Side-chain changes in a minibinder against a Clostridium YubB domain

The binder covered two neighbouring surfaces of its target, the YubB ferredoxin-like domain-containing protein from Clostridium. One was the C-terminal helix and its tail, where hydrophobic side chains lay among lysines. The other was a patch of tryptophans, phenylalanines and histidines. All structures and binding outcomes here were predicted by a model rather than measured.

Target sequence: MGLFLSMSGVIGKNAAEVTNALQEYININEGIIDEVQPVNEAFDLCVIGENEKNTTIVYPNDFFEWEETSEYLSKALNTSVFSFHIHDGDFWMYNFYNCGESKDKFNPIPDYWENLPEEEIEKWKGNPQIICKFIKDISFNDIENYYKFWGKDNVKNKKAYEEDEFSFGNDWQVIDFMDKLNIIYPFEQENGFPIGKTYKITLKDKFQEFKEKLYESISKIKFD

Starting binder, 89 residues with three helices: GLTLAEILNKIEAASDARLAVMREKAKKWKGPLDDFVDDLLDQLLEALDEVMEANKDKVSPALQPFVKVVGRAIIEEGVEQFKQRERNA

Every mutation was in the binder, and each trial was built on, and compared with, the best design so far.

Trial 1 was I74L, in helix 3. The isoleucine lay against target F207, F210, K211 and Y215, with a backbone hydrogen bond to Y215. Predicted binding was essentially unchanged. Leucine kept that bond and the packing with F210 and K211, so the rest of the isoleucine's fit seemed dispensable.

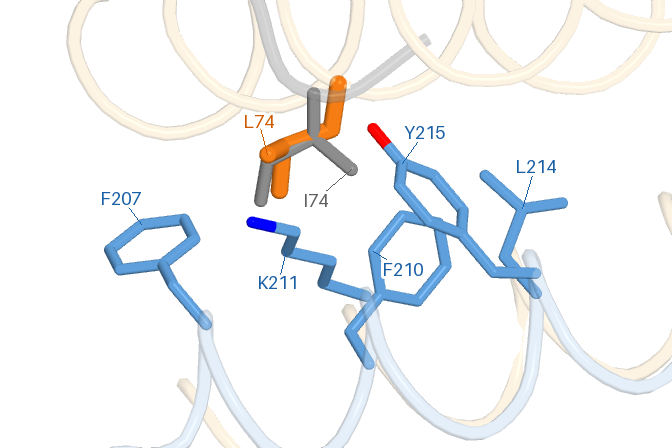
I74L, with the old side chain in gray, the new one in orange, and target F207, F210, K211, L214 and Y215 in blue. These views use one predicted model apiece and draw its polar contacts as dashes; the description keeps to bonds found in a majority of the models.

Trial 2, F36I/F66R, changed a helix 2 ring touching target I221 and F223 and a helix 3 ring touching target F4 and F64. Predicted binding was weaker. I36 reached only F223, and R66 only F64. Either the smaller side chain or the charge placed among aromatic rings could have been responsible.

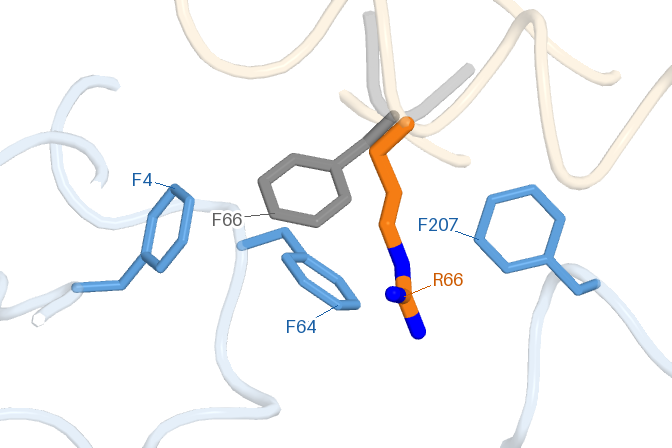
F66R beside target F4, F64 and F207.

Trial 3 was K27Y/I74W. K27, in helix 1, only grazed target K222 and D224, while I74 sat against the target's C-terminal helix. The pair weakened predicted binding. Y27 remained peripheral, and W74 contacted target F207, F210 and K211, but the backbone hydrogen bonds from binder positions 74 and 78 to target Y215 disappeared. Tryptophan may have been too bulky here, although it was not tested alone.

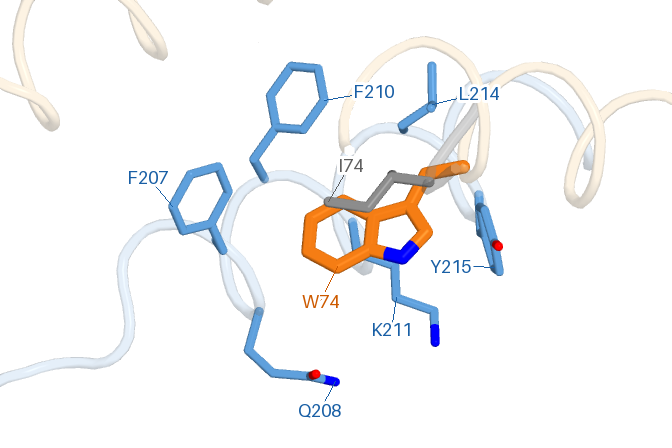
I74W among target F207, F210, K211, L214 and Y215.

Trial 4, K27H, altered only that lysine on the fringe of target K222 and D224. It made no real difference to predicted binding. Histidine leaned against D224 and hydrogen bonded to it, but a bond at the rim probably gained little over bonding to water.

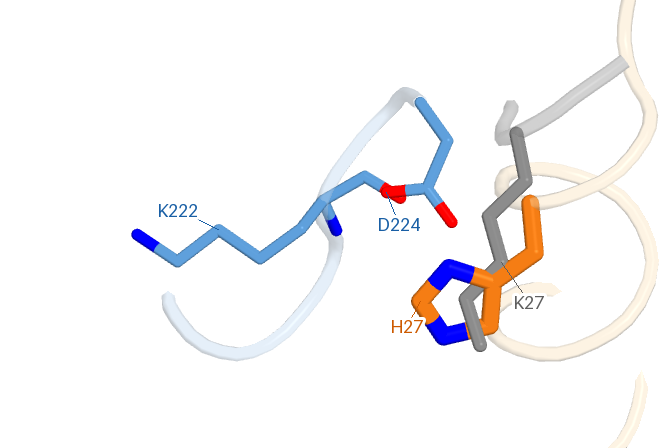
K27H near target K222 and D224.

Trial 5 was A62P, near the start of helix 3, where alanine touched target W66, H85 and W113. Predicted binding became stronger, and the mutation was carried forward. Proline kept those neighbours and added target M93. Its ring probably filled the site more fully, and proline is well tolerated in a helix's first turn, where its missing amide hydrogen is not needed.

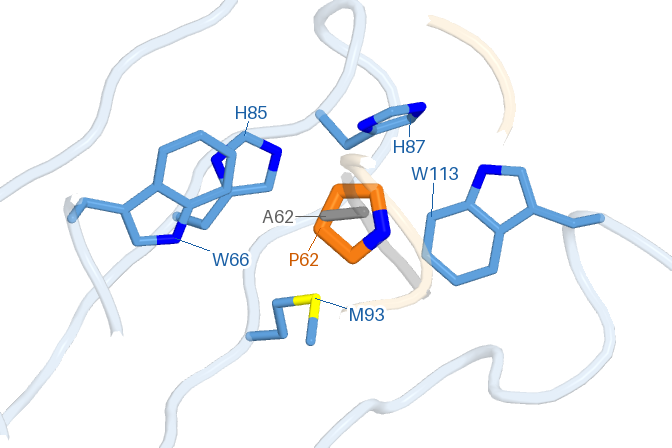
A62P with target W66, H85, H87, M93 and W113.

Trial 6 was E12Y/P62V. In helix 1, E12 rested on target F210 and formed a salt bridge with target K213, while P62 occupied the site just described. Predicted binding was far weaker. Y12 gained contact with target L214 but lost the salt bridge, and V62 touched the same residues as proline. The lost charge pair, the loss of proline's rigidity, or both may have mattered.

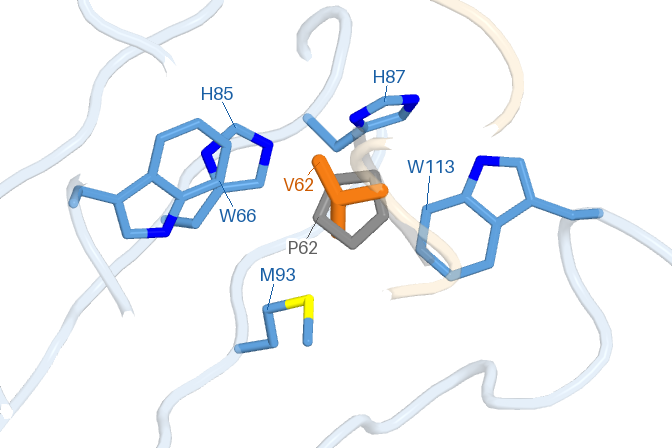
P62V with target W66, H85, H87, M93 and W113.

Trial 7, V70A/I74Y, changed residues a turn apart in helix 3. Both touched target F207, and I74 also met target F210, K211 and Y215. This variant showed stronger predicted binding and became the best design so far. A70 still met F207, and Y74 lay against F207, F210 and K211. Binder L8 now reached F210, and binder V67 reached F207. Trimming position 70 may have made room for a ring at 74, but neither mutation was isolated.

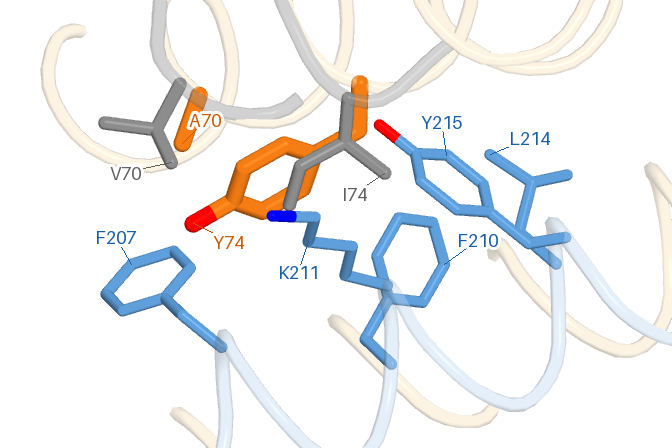
V70A/I74Y facing target F207, F210, K211, L214 and Y215.

Trial 8 was W29Y/R85K. The loop residue W29 touched target F223, and R85, in helix 3, hydrogen bonded to the backbone of target S219 and I221. Predicted binding stayed level. Tyrosine preserved the F223 contact, whereas lysine lost the hydrogen bonds and remained near the like charge of target K222. Those bonds apparently contributed little.

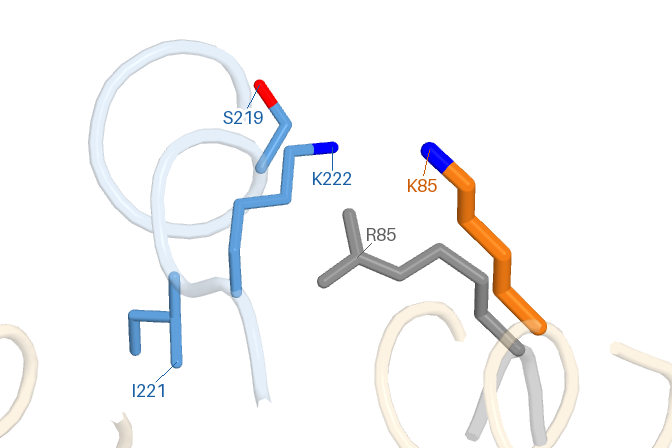
R85K beside target S219, I221 and K222.

Trial 9, P65F, replaced a helix 3 proline whose only partner was target W113. The result was stronger predicted binding, so F65 joined P62, A70 and Y74 in the best design so far. The ring extended to target F4 and H87 while keeping W113, and binder F66 picked up target W66. Fuller coverage of the aromatic patch was the likely reason, perhaps helped by removing a proline from within the helix.

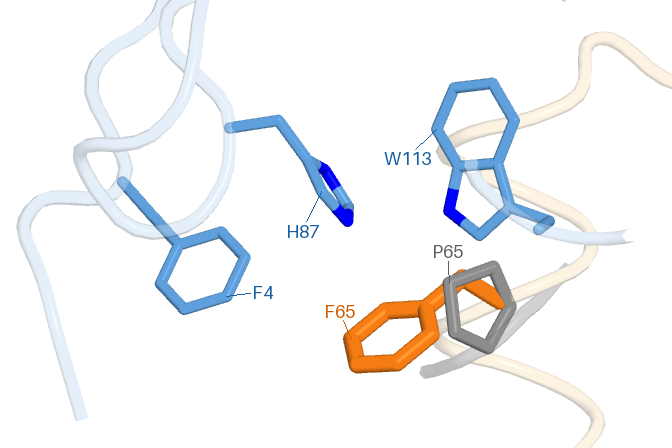
P65F with target F4, H87 and W113.

Trial 10, Y74F, removed the hydroxyl from the ring lying against target F207, F210 and K211. Predicted binding held steady, and tyrosine stayed. Phenylalanine kept the same packing partners and made a backbone hydrogen bond to target Y215, suggesting that the hydroxyl was unnecessary.

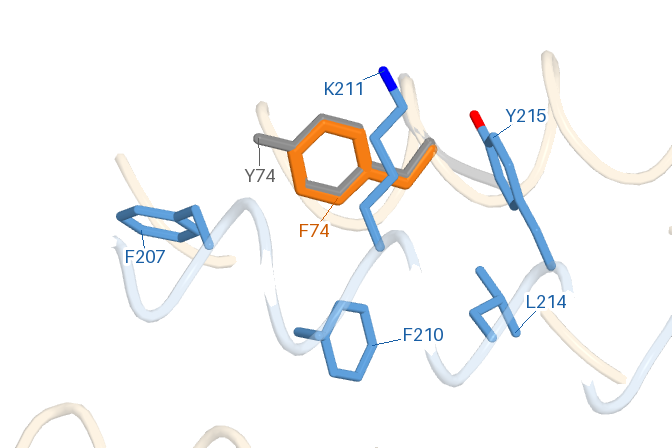
Y74F among target F207, F210, K211, L214 and Y215.

Trial 11 was A5E/S60Y. A5, in helix 1, touched target K206, and S60, in the loop before helix 3, hydrogen bonded to target E67. Little changed in predicted binding. E5 met K206 without forming a salt bridge. Y60 spread across target W66, E67 and M93 and hydrogen bonded to W66 instead. The contacts did not explain why this added coverage brought no benefit.

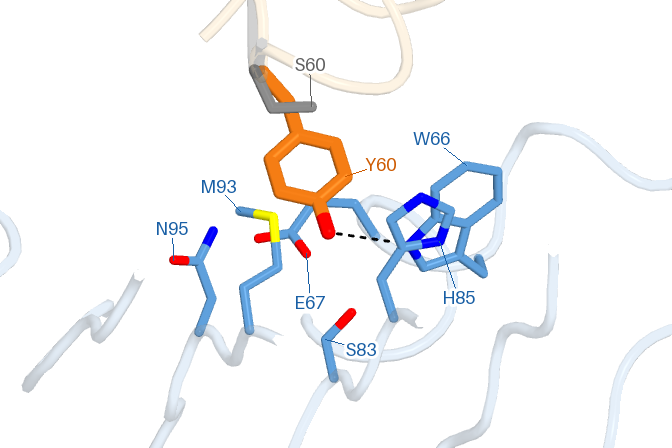
S60Y near target W66, E67, H85 and M93.

Trial 12, V67A, shortened a helix 3 side chain in contact with target F207. Predicted binding was about the same. Alanine scarcely reached the ring, but binder L4, L8, A70 and Y74 also surrounded it, which probably made the valine expendable.

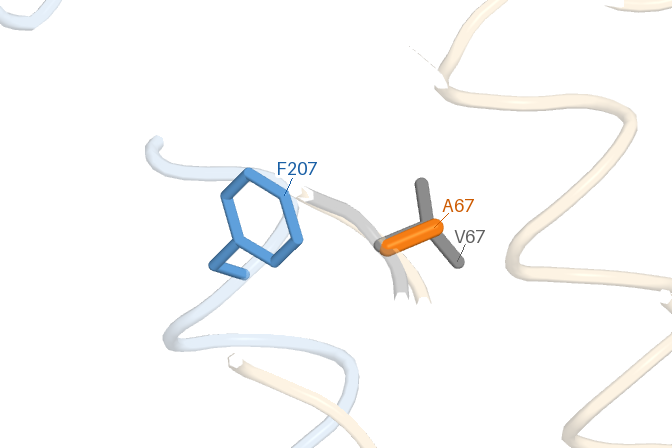
V67A beside target F207.

Trial 13, D16N, neutralized a helix 1 aspartate that hydrogen bonded to target S217. No clear shift in predicted binding followed. Asparagine also bonded to the serine, so this contact seemed not to need a charge.

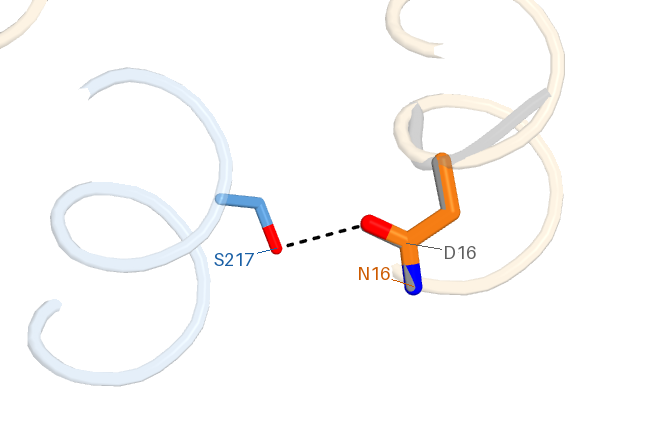
D16N beside target S217.

Trial 14 was L8A, in helix 1, where leucine nestled against target K206, F207 and F210. Predicted binding came out weaker. Alanine retained only F207, and binder D16 lost its hydrogen bond to target S217. A methyl group probably left a gap against the target helix that new contacts elsewhere could not offset.

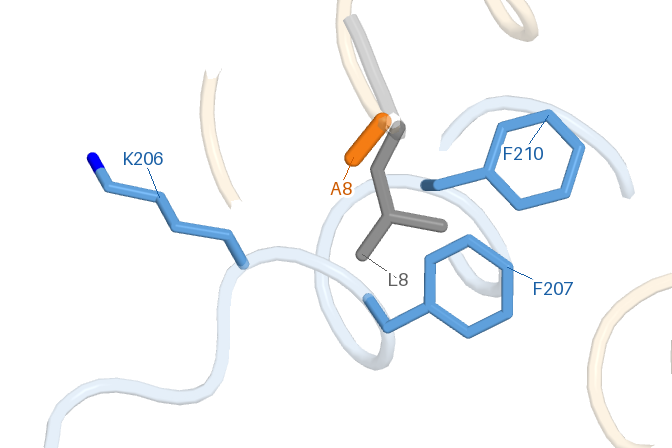
L8A facing target K206, F207 and F210.

Trial 15 repeated K27H on the updated design, where the lysine again just brushed target K222 and D224. Once more, predicted binding hardly moved. The hydrogen bond to D224 reappeared, supporting the idea that this edge contact was worth little.

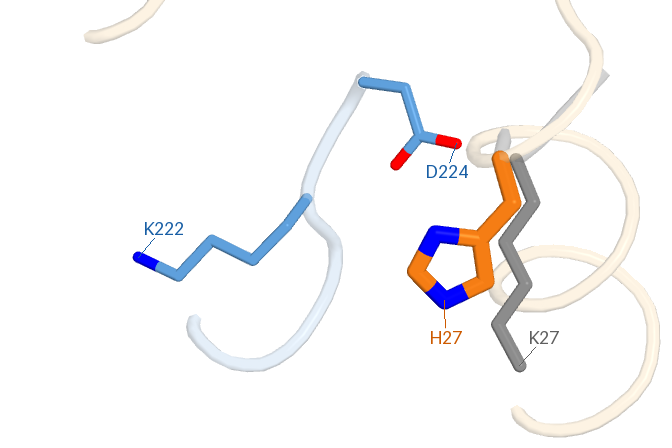
K27H with target K222 and D224.

Trial 16, L8F, put a ring in place of the leucine against target K206, F207 and F210. Predicted binding was comparable. Phenylalanine kept all those partners, though binder V67 lost touch with F207. Taken with L8A, this suggested that the position needed hydrophobic bulk and that leucine supplied enough.

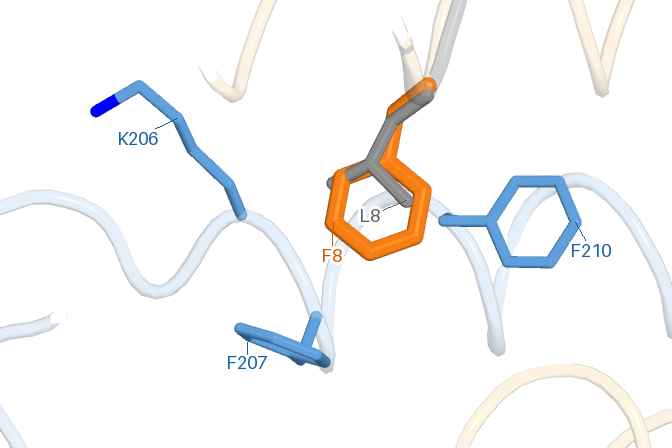
L8F facing target K206, F207 and F210.

Trial 17 was L4Q/F66Y. L4, at the start of helix 1, touched target K206 and F207, and binder F66 sat among target F4, F64 and W66. Together the mutations made predicted binding much weaker. Both new residues kept the same neighbours, so the contacts offered little explanation. Each brought a polar group into largely hydrophobic surroundings, where shedding water may have been costly, but their effects could not be separated.

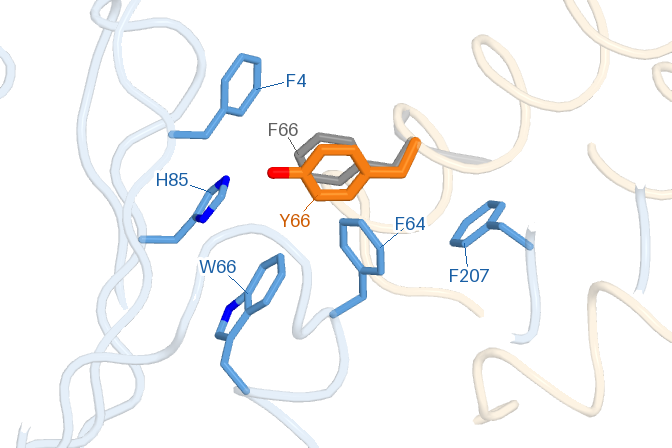
F66Y among target F4, F64, W66, H85 and F207.

The best design overall was the one from trial 9, carrying A62P/P65F/V70A/I74Y. Its predicted binding was far stronger than that of the starting binder, and its interface was modelled with confidence.

Final sequence: GLTLAEILNKIEAASDARLAVMREKAKKWKGPLDDFVDDLLDQLLEALDEVMEANKDKVSPPLQFFVKVAGRAYIEEGVEQFKQRERNA

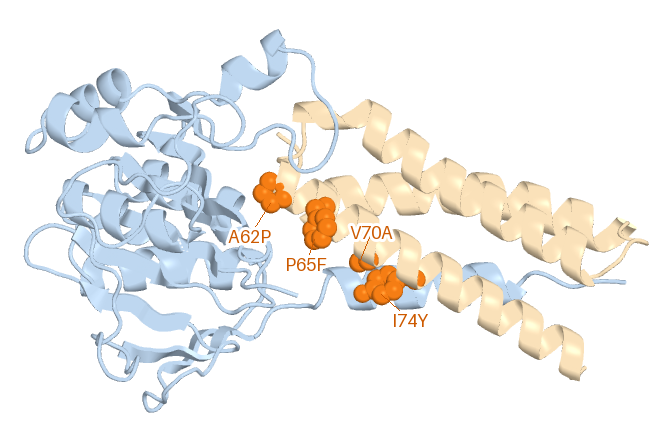
The whole final complex, with the target in pale blue, the binder in pale orange and the side chains of A62P/P65F/V70A/I74Y as orange spheres.

On the target's aromatic patch, the predictions favored proline at binder position 62 and phenylalanine at 65, alongside the original F66. Around target F207 and F210, they favored a large hydrophobic residue at binder position 8, either leucine or phenylalanine, and alanine at 70 paired with tyrosine or phenylalanine at 74. The best design also retained L4, the salt-bridging E12, and F36 against the target's tail. The case for those three and for F66 was less direct, since each was changed only in double mutants.

The predictions argued against shrinking binder L8 to alanine and, with the same caution about paired mutations, against polar or charged groups at 4 and 66, valine at 62 and tryptophan at 74. Hydrogen bonds gained or lost at binder positions 27, 60 and 85 made little apparent difference. What the predictions favored most was nonpolar side chains sized to fit closely around the target's aromatic rings.